An aspartate on a helix, flanked by valine, leucine and threonine side chains, marks the site addressed here on a helix-turn-helix protein from the Rhizobium/Agrobacterium group. The binder is an antibody Fv. Nothing here is measured: every structure and outcome comes from structure prediction.

Target: MLSFQTLQIITSPSGEEMVVLSKKEFDALAARVEEYDEDADDIAVYDARKAELENQGDAGLMPLEVSQAILKGDSRLRAIRKYRGLSQVDLATASRTAQGHISDIEKSRRSLTDATAERLAAAMDVPAGWLKG

Starting design: VH: QVQLKESGPGLVAPSQSLSITCTVSGFSLTKAAVHWVRQPPGKGLEWLGIILTPGSAVYDSALMSRLSISKDNSKSQVFLKMNSLQSTDTAMYYCASRGPDDDVPQTYWGQGTLVTVSA VL: DVLMTQTPLSLPVSLGDQASISCRSSQILDDPYSPPQLEWYLQKPGQSPKLLIYKVSNRLSGVPDRFSGSGSGTDFTLKISGVEAEDLGVYYCFQLNYGPYTFGGGTQLEIK

A model of the two together, with the target as the first chain:
């Protein structure tokens, strides 16, 4: 969650609310939004995700429960997390990751970098390849 | 049928170590985390820590230097160990689990085991 | 750690009264994407605690609808309409929104 020290809200004569931020805070928000858009692009392609599962052979190493959840629309992270019996809060605690970051990855609002995938996989005690893919 | 049962030493001398075993049945320790909670006589509940399904643990910050939580998945046992006991560690000790369902939690508590720290 | 402060510590009631128990956290428990992980437990004498309410306001199956939970941010409330004898005991709030997880200090609901 971004924190703003200089946030102001002003109302135009037409009643439209407008927000005033420092350039530093606006640039930080814009950078976060740009990163988020990249995450969504990586996950929005349903056919690519399904084809990757089928082609890599890693589906043969994942439990059936996980593969079925992914096919029903869960992200890989959500499917594996639920398979391990971990809440988002427990996984956040175990991986020293913000709960909002985990939620964003599961909702396809943030791409899963290799570095983050390694940390989450270690916390869940699964091969990182289950998350990379 | 999910059940948890604590087994502990009863009476322990100050400065010694406490070991309590929680034996679970009706679910796998690979599918649900287990919490430890204690309650001093006449006082409130105090969360001690959790062992997560992969085997890592998180502890209350004030007690973490003295606590260790571990488990043996094949024996369905979770272990609480606490060093350097003081009389203020006298309490009923519980283990508890929430099951794997995030959407509608089902909580299961052991009956508790009383540990008394006395000279 | 998140400190959970409950008030009152003792709440004497007559049967049939409404009871209201407050729980305040030292940190905001709100999350943009998940309900706050805030729970209410009842412990009767000689028994293990029993979960009543999860995620602020959701009653567990079998919990009477006279129990209701509400709140957000740092302020949470458990209300019991028409207190019955089986409701007597000590109530605890519990947060598992941030590890380490923490209980409130407890509120004893007792007969006047």

Numbering is sequential along each chain. Binder residues are marked VH or VL, and unmarked residues belong to the target. Each candidate is built on and compared with the baseline, the best design so far.

## Candidate 1: VH Asp102Tyr

VH Asp102, in CDR-H3, forms a salt bridge with Arg81 and rests against Ser87. With tyrosine here, predicted binding is sharply reduced. No reliable pose emerges, probably because a bulky neutral ring cannot replace the charge pairing.

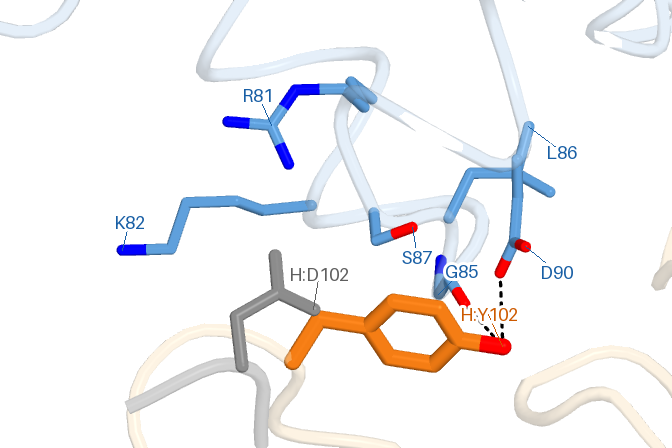
VH Asp102Tyr near Arg81 and Ser87, with the old side chain gray, the new one orange and target residues blue. The close-ups each come from a single predicted structure, whose polar contacts are dashed; the text follows the consensus of the predictions, so the two can differ.

## Candidate 2: VH Ile50Lys

VH Ile50, in CDR-H2, only grazes Asp90. The replacement is computed to be strongly unfavorable, and the complex becomes uncertain. Despite the nearby acid, a long, charged side chain may be hard to accommodate here.

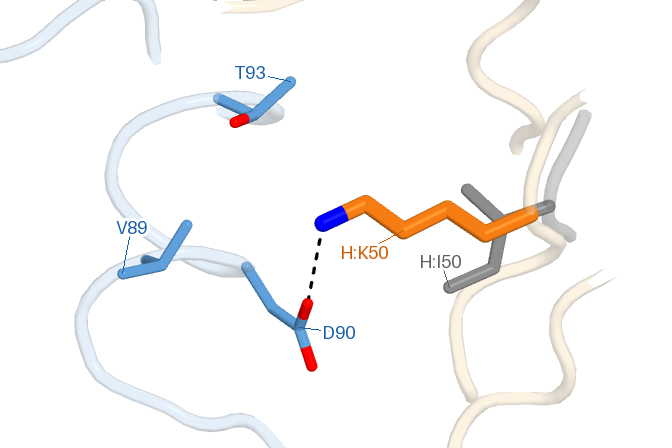
VH Ile50Lys near Val89, Asp90 and Thr93.

## Candidate 3: VH Lys31Tyr, VH Thr53Trp, VL Pro32Ile

VH Lys31 (CDR-H1) pairs with Glu65, VH Thr53 (CDR-H2) hydrogen-bonds to the Arg84 backbone, and VL Pro32 (CDR-L1) makes no stable contact. This candidate underperforms badly in silico, with no dependable pose. Lost polar contacts or added bulk could be responsible, but the effects cannot be separated.

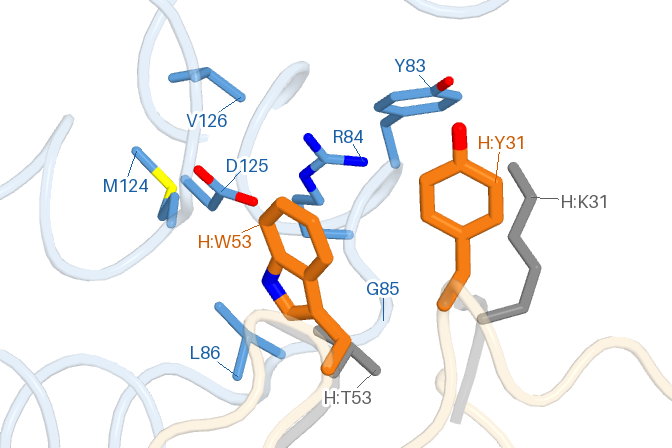
VH Thr53Trp and VH Lys31Tyr, overlaid on the baseline pose, near Tyr83, Arg84 and Gly85.

## Candidate 4: VL Ser34Lys

VL Ser34, in CDR-L1, lightly brushes Gln99. Predicted affinity decreases. The lysine hydrogen-bonds to Gln88 and lies against Ser103, gains that do not explain the decline.

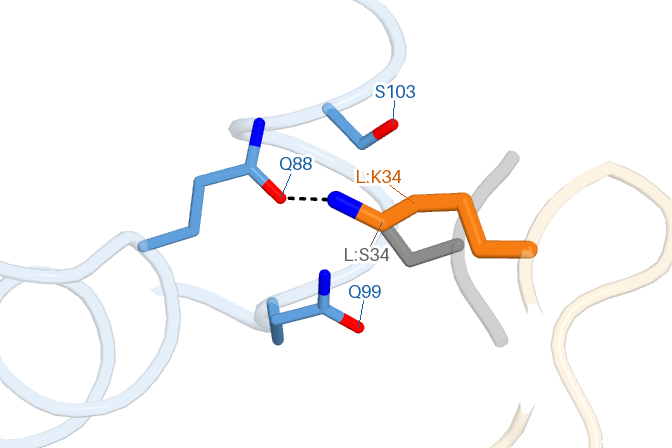
VL Ser34Lys near Gln88, Gln99 and Ser103, with the old binder overlaid on the new pose.

## Candidate 5: VH Pro100Ala

VH Pro100, in CDR-H3, has no persistent target contact. Alanine is predicted to boost binding, and this candidate becomes the baseline. The new residue packs against Gly85 and Leu86, suggesting that removing the proline ring lets CDR-H3 settle against this target loop.

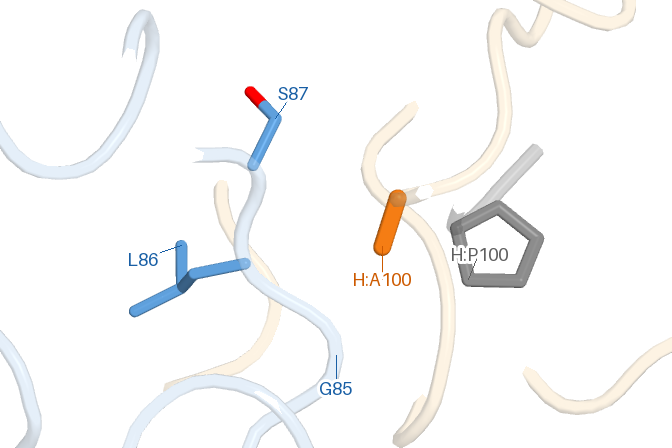
VH Pro100Ala near Gly85 and Leu86, with the old binder overlaid on the new pose.

## Candidate 6: VH Val58Asn

VH Val58, in CDR-H2, rests on Thr93. The replacement is computed to be unfavorable. Asparagine only skims Thr93 and Ala94, and VH Leu52 loses contact with Ala94. In this pose, the amide apparently gives up nonpolar packing without finding a hydrogen-bond partner.

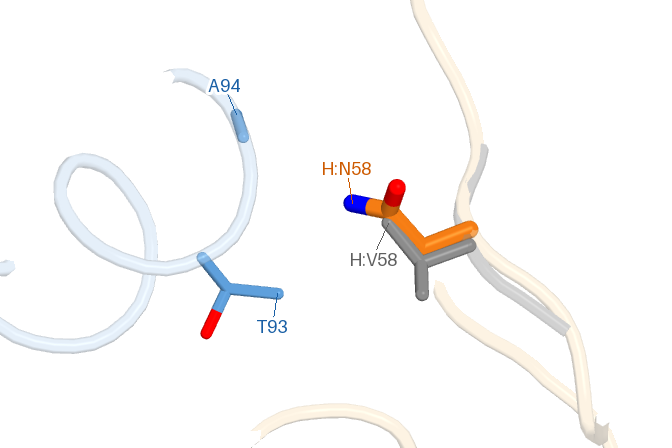
VH Val58Asn near Thr93 and Ala94.

## Candidate 7: VH Lys31His, VH Ala100Leu, VL Leu96Ile

VH Lys31 pairs with Glu65 and bonds to the Tyr83 backbone, VH Ala100 meets Gly85 and Leu86, and VL Leu96 (CDR-L3) touches Val89. Predicted affinity decreases steeply. The leucine and isoleucine keep their predecessors' partners, whereas the histidine makes only glancing contact with Tyr83 and Gly85. The lost salt bridge is a plausible but unisolated cause.

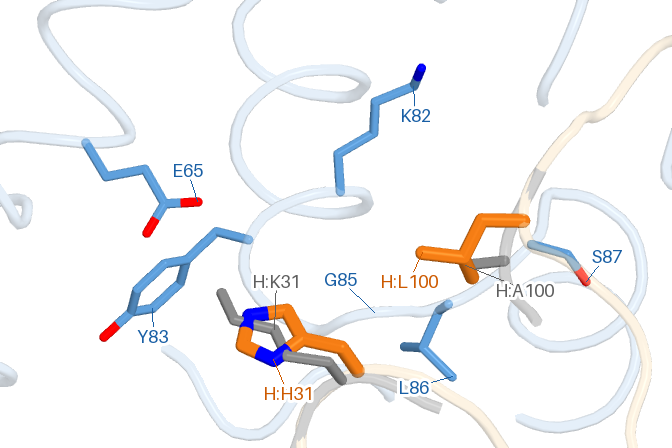
VH Ala100Leu and VH Lys31His near Glu65, Tyr83, Gly85 and Leu86.

## Candidate 8: VL Asn97Glu

VL Asn97, in CDR-L3, has no lasting contact with the target. With glutamate, predicted binding is reduced. The new residue just reaches Gln99 and Gly100, perhaps bringing a charge to the interface with nothing to offset it.

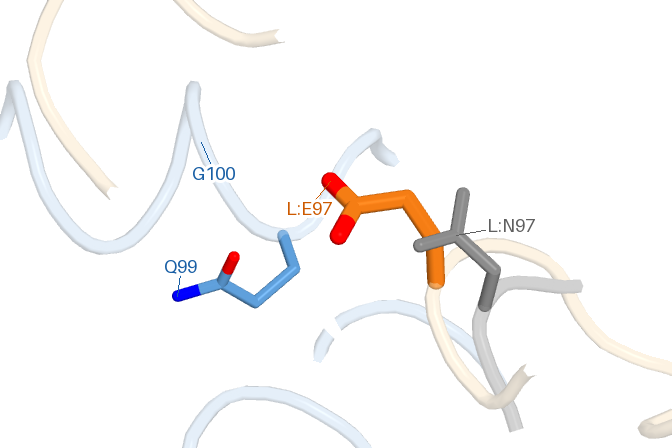
VL Asn97Glu near Gln99 and Gly100.

## Candidate 9: VH Leu52Met, VH Asp102Leu, VL Tyr101Phe

VH Leu52 (CDR-H2) covers Leu86, Asp90 and Ala94. VH Asp102 now pairs with Arg78 and Arg81, and VL Tyr101 (CDR-L3) hydrogen-bonds to Asp90 and Thr93. The combination is predicted to diminish binding greatly, and its placement is unresolved. Removing the carboxylate echoes candidate 1, though the other replacements may contribute.

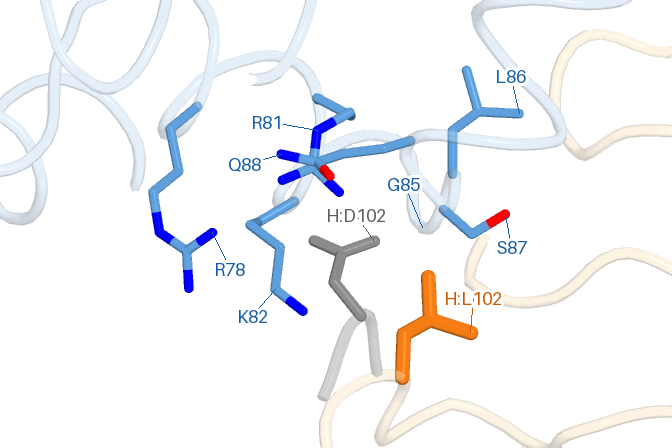
VH Asp102Leu, overlaid on the baseline pose, near Arg78, Arg81 and Gln88.

## Candidate 10: VH Pro54Phe

VH Pro54, in CDR-H2, sits against Leu86 and Met124. The candidate markedly underperforms in silico. Phenylalanine keeps both partners and adds Asp125, so contacts do not account for the result. Proline may instead matter for the shape of the loop.

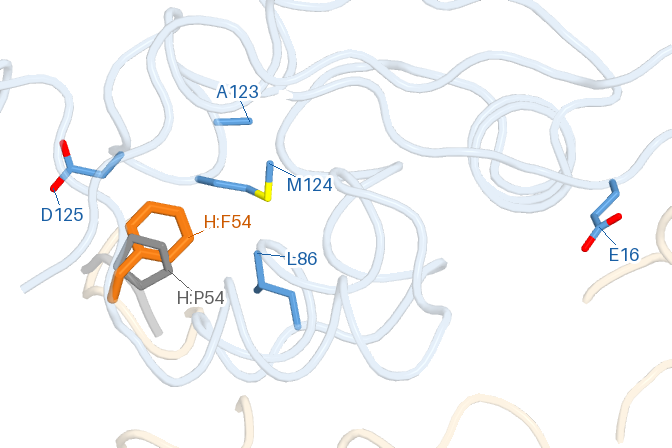
VH Pro54Phe near Leu86, Met124 and Asp125.

## Candidate 11: VH Pro54Asp

The same proline, lying against Leu86 and Met124, becomes aspartate. Predicted binding is greatly reduced. The new residue abuts the like-charged Asp125, VH Leu52 leaves Leu86 and Asp90, and VH Thr53 loses its bond to Arg84, although CDR-H1 gains backbone hydrogen bonds. Both replacements are consistent with proline organizing CDR-H2, and repulsion may add a penalty here.

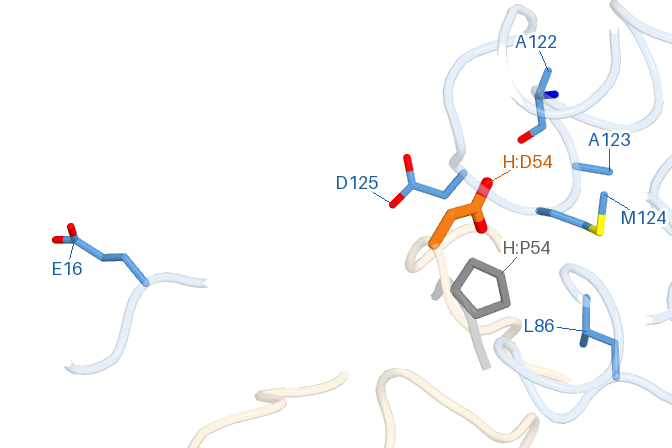
VH Pro54Asp near Leu86, Met124 and Asp125.

## Candidate 12: VL Ser34Tyr

In the current baseline, VL Ser34 hydrogen-bonds to Gln99. Tyrosine is computed to be unfavorable. It bonds to Ser103 instead, while VL Tyr33 loses contact with Asp104. Together with the lysine result, this suggests that the position suits a small side chain.

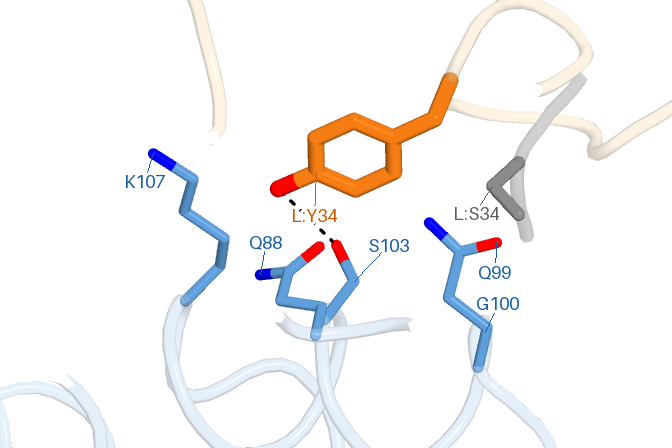
VL Ser34Tyr near Gln99 and Ser103.

## Candidate 13: VH Lys31Val, VL Asp31Leu, VL Gln37Ile

VH Lys31 engages Glu65 and Tyr83. In CDR-L1, VL Asp31 skims Ala98, Gln99 and Gly100, and VL Gln37 touches Val89. Predicted affinity decreases substantially. The valine scarcely reaches Gly85, the leucine finds no stable partner, and the isoleucine meets Val89 and Gln99. VL Tyr33 trades Asp104 for backbone bonds to Gly100 and His101. Loss of the lysine's salt bridge is again a possible cause, but is never tested alone.

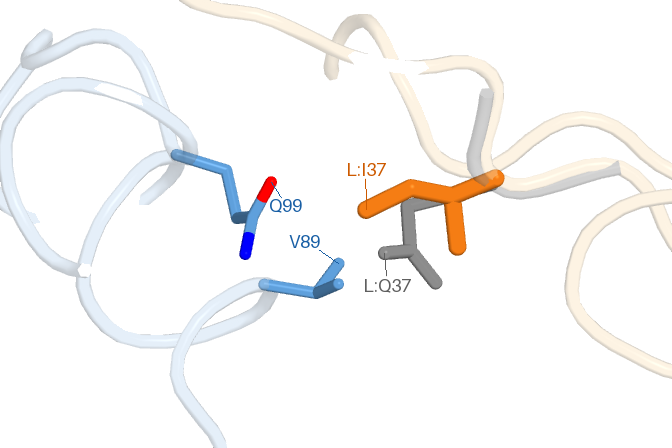
VL Gln37Ile near Val89 and Gln99, with the old binder overlaid on the new pose.

## Candidate 14: VL Asp31Tyr, VL Leu96Ile, VL Tyr101Asp

VL Asp31 lies loosely beside Ala98, Gln99 and Gly100, and VL Leu96 touches Val89. VL Tyr101 packs against Val89 and Thr93 and hydrogen-bonds to Asp90 and Thr93. This candidate outperforms the baseline in silico, and all three replacements are carried forward.

The pose shifts. VL Tyr31 lies across Ala98, Gly100 and His101 and bonds to Arg110, VL Ile96 stays on Val89, and VL Asp101 retains a bond to Thr93. VH Ala33 and VH His35 now engage Asp90, and framework VH Trp47 meets Thr93, while VH Val58 leaves Thr93 and VH Pro54 leaves Leu86. Moving aromatic bulk from CDR-L3 to CDR-L1 may let the Asp90 helix seat more closely, but no single replacement can be credited.

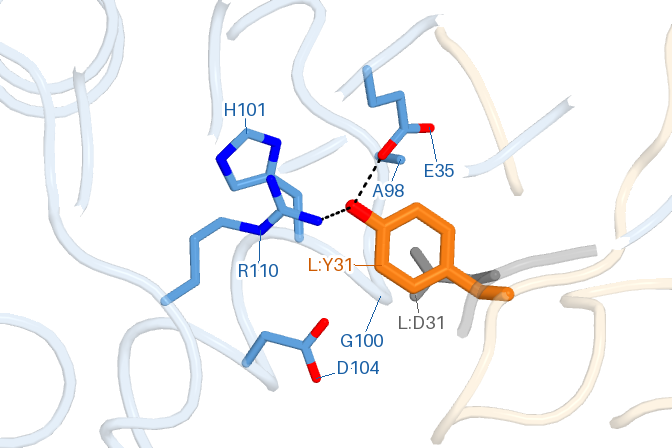
VL Asp31Tyr near Ala98, Gly100, His101 and Arg110, with the old binder overlaid on the new pose.

## Candidate 15: VH Val58Asn

In the shifted pose, VH Val58 rests on Ala94. Predicted binding is improved by asparagine, which enters the baseline. It hydrogen-bonds to Arg96 and the Thr93 backbone and packs against Ala94 and Arg96. VH Ile50 gains contact with Thr93 and Ala94, and VH Ser56 with Ala123. The contrast with candidate 6 suggests that the amide pays off only when the pose supplies polar partners.

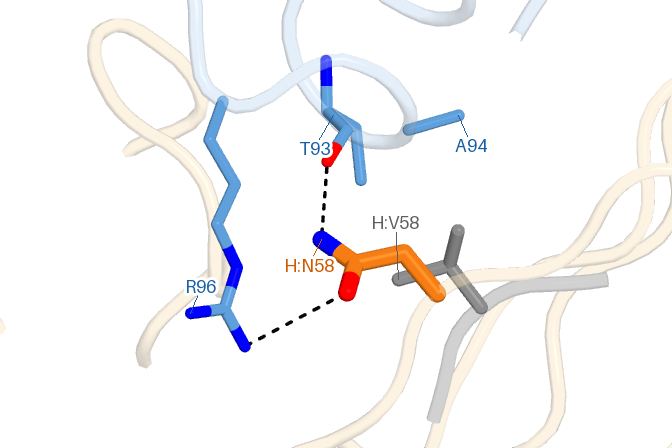
VH Val58Asn near Thr93, Ala94 and Arg96.

## Candidate 16: VH Ile50Tyr

VH Ile50 now fits against Asp90, Thr93 and Ala94. Tyrosine is predicted to diminish binding severely. It keeps only Thr93, while VH Ala33 and VH His35 lose Asp90 and VH Trp47 loses Thr93, despite new packing around Gly85 and Leu86. Like lysine, the ring seems too large here and probably pushes the helix away.

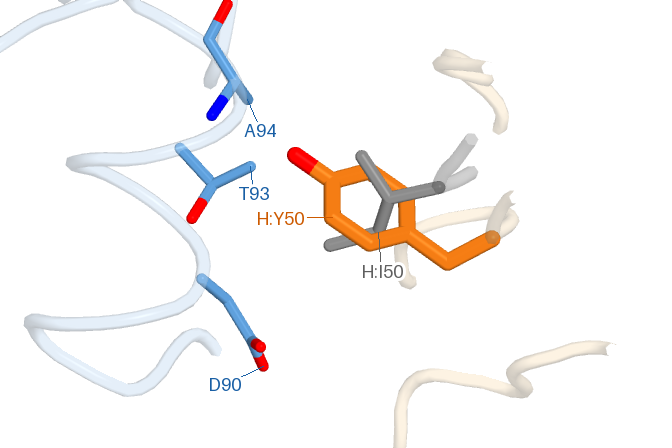
VH Ile50Tyr near Asp90, Thr93 and Ala94.

## Candidate 17: VL Asn97Glu

VL Asn97 now shares a backbone hydrogen bond with Gln99. Predicted binding is essentially unchanged, and the baseline stands. Glutamate preserves that bond and adds others to the Gln99 and Gly100 backbone, while VH Asn58 switches its backbone partner from Thr93 to Ala94. These added bonds may offset the cost seen in candidate 8.

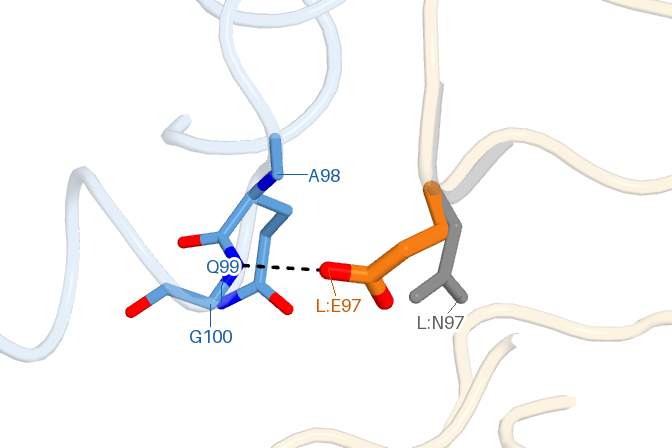
VL Asn97Glu near Gln99 and Gly100.

## Final design and target preferences

The best design is candidate 15, carrying VH Val58Asn, VH Pro100Ala, VL Asp31Tyr, VL Leu96Ile and VL Tyr101Asp. It far outperforms the starting design in silico, and its interface is predicted with confidence.

Final design: VH: QVQLKESGPGLVAPSQSLSITCTVSGFSLTKAAVHWVRQPPGKGLEWLGIILTPGSANYDSALMSRLSISKDNSKSQVFLKMNSLQSTDTAMYYCASRGADDDVPQTYWGQGTLVTVSA VL: DVLMTQTPLSLPVSLGDQASISCRSSQILDYPYSPPQLEWYLQKPGQSPKLLIYKVSNRLSGVPDRFSGSGSGTDFTLKISGVEAEDLGVYYCFQINYGPDTFGGGTQLEIK

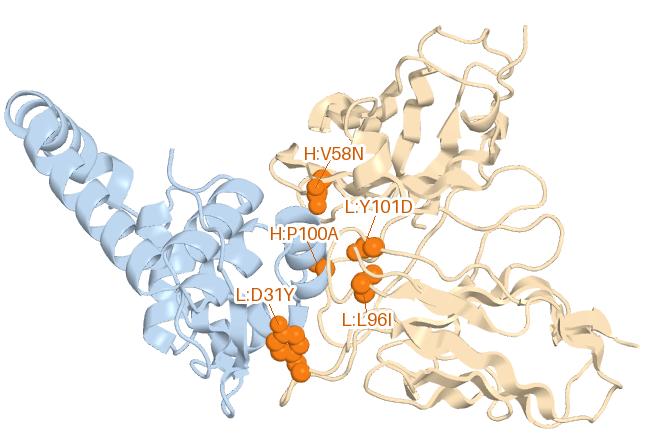
The final complex, with the target pale blue, the binder pale orange and side chains that differ from the start as orange spheres.

The predictions favor a close fit around the helix bearing Val89, Asp90, Thr93 and Ala94. Aliphatic VH Ile50, VH Leu52 and VL Ile96 provide packing, while VH His35 and VL Asp101 provide hydrogen bonds. They also favor an acid at VH 102, which ends up paired with Arg81 and Lys82, and proline at VH 54 beside Met124. An amide at VH 58 is favored once it can reach Arg96. Tyrosine at VL 31 covers Ala98, Gly100 and His101, though its benefit is predicted only in combination. Alanine is preferred to proline at VH 100, although its direct contacts do not persist in the final pose.

The predictions argue against removing the VH 102 charge, replacing VH Pro54, or placing long or bulky side chains at VH 50 or VL 34. Added contacts alone do not ensure better predicted binding, and a replacement disfavored in one pose can be favored in another.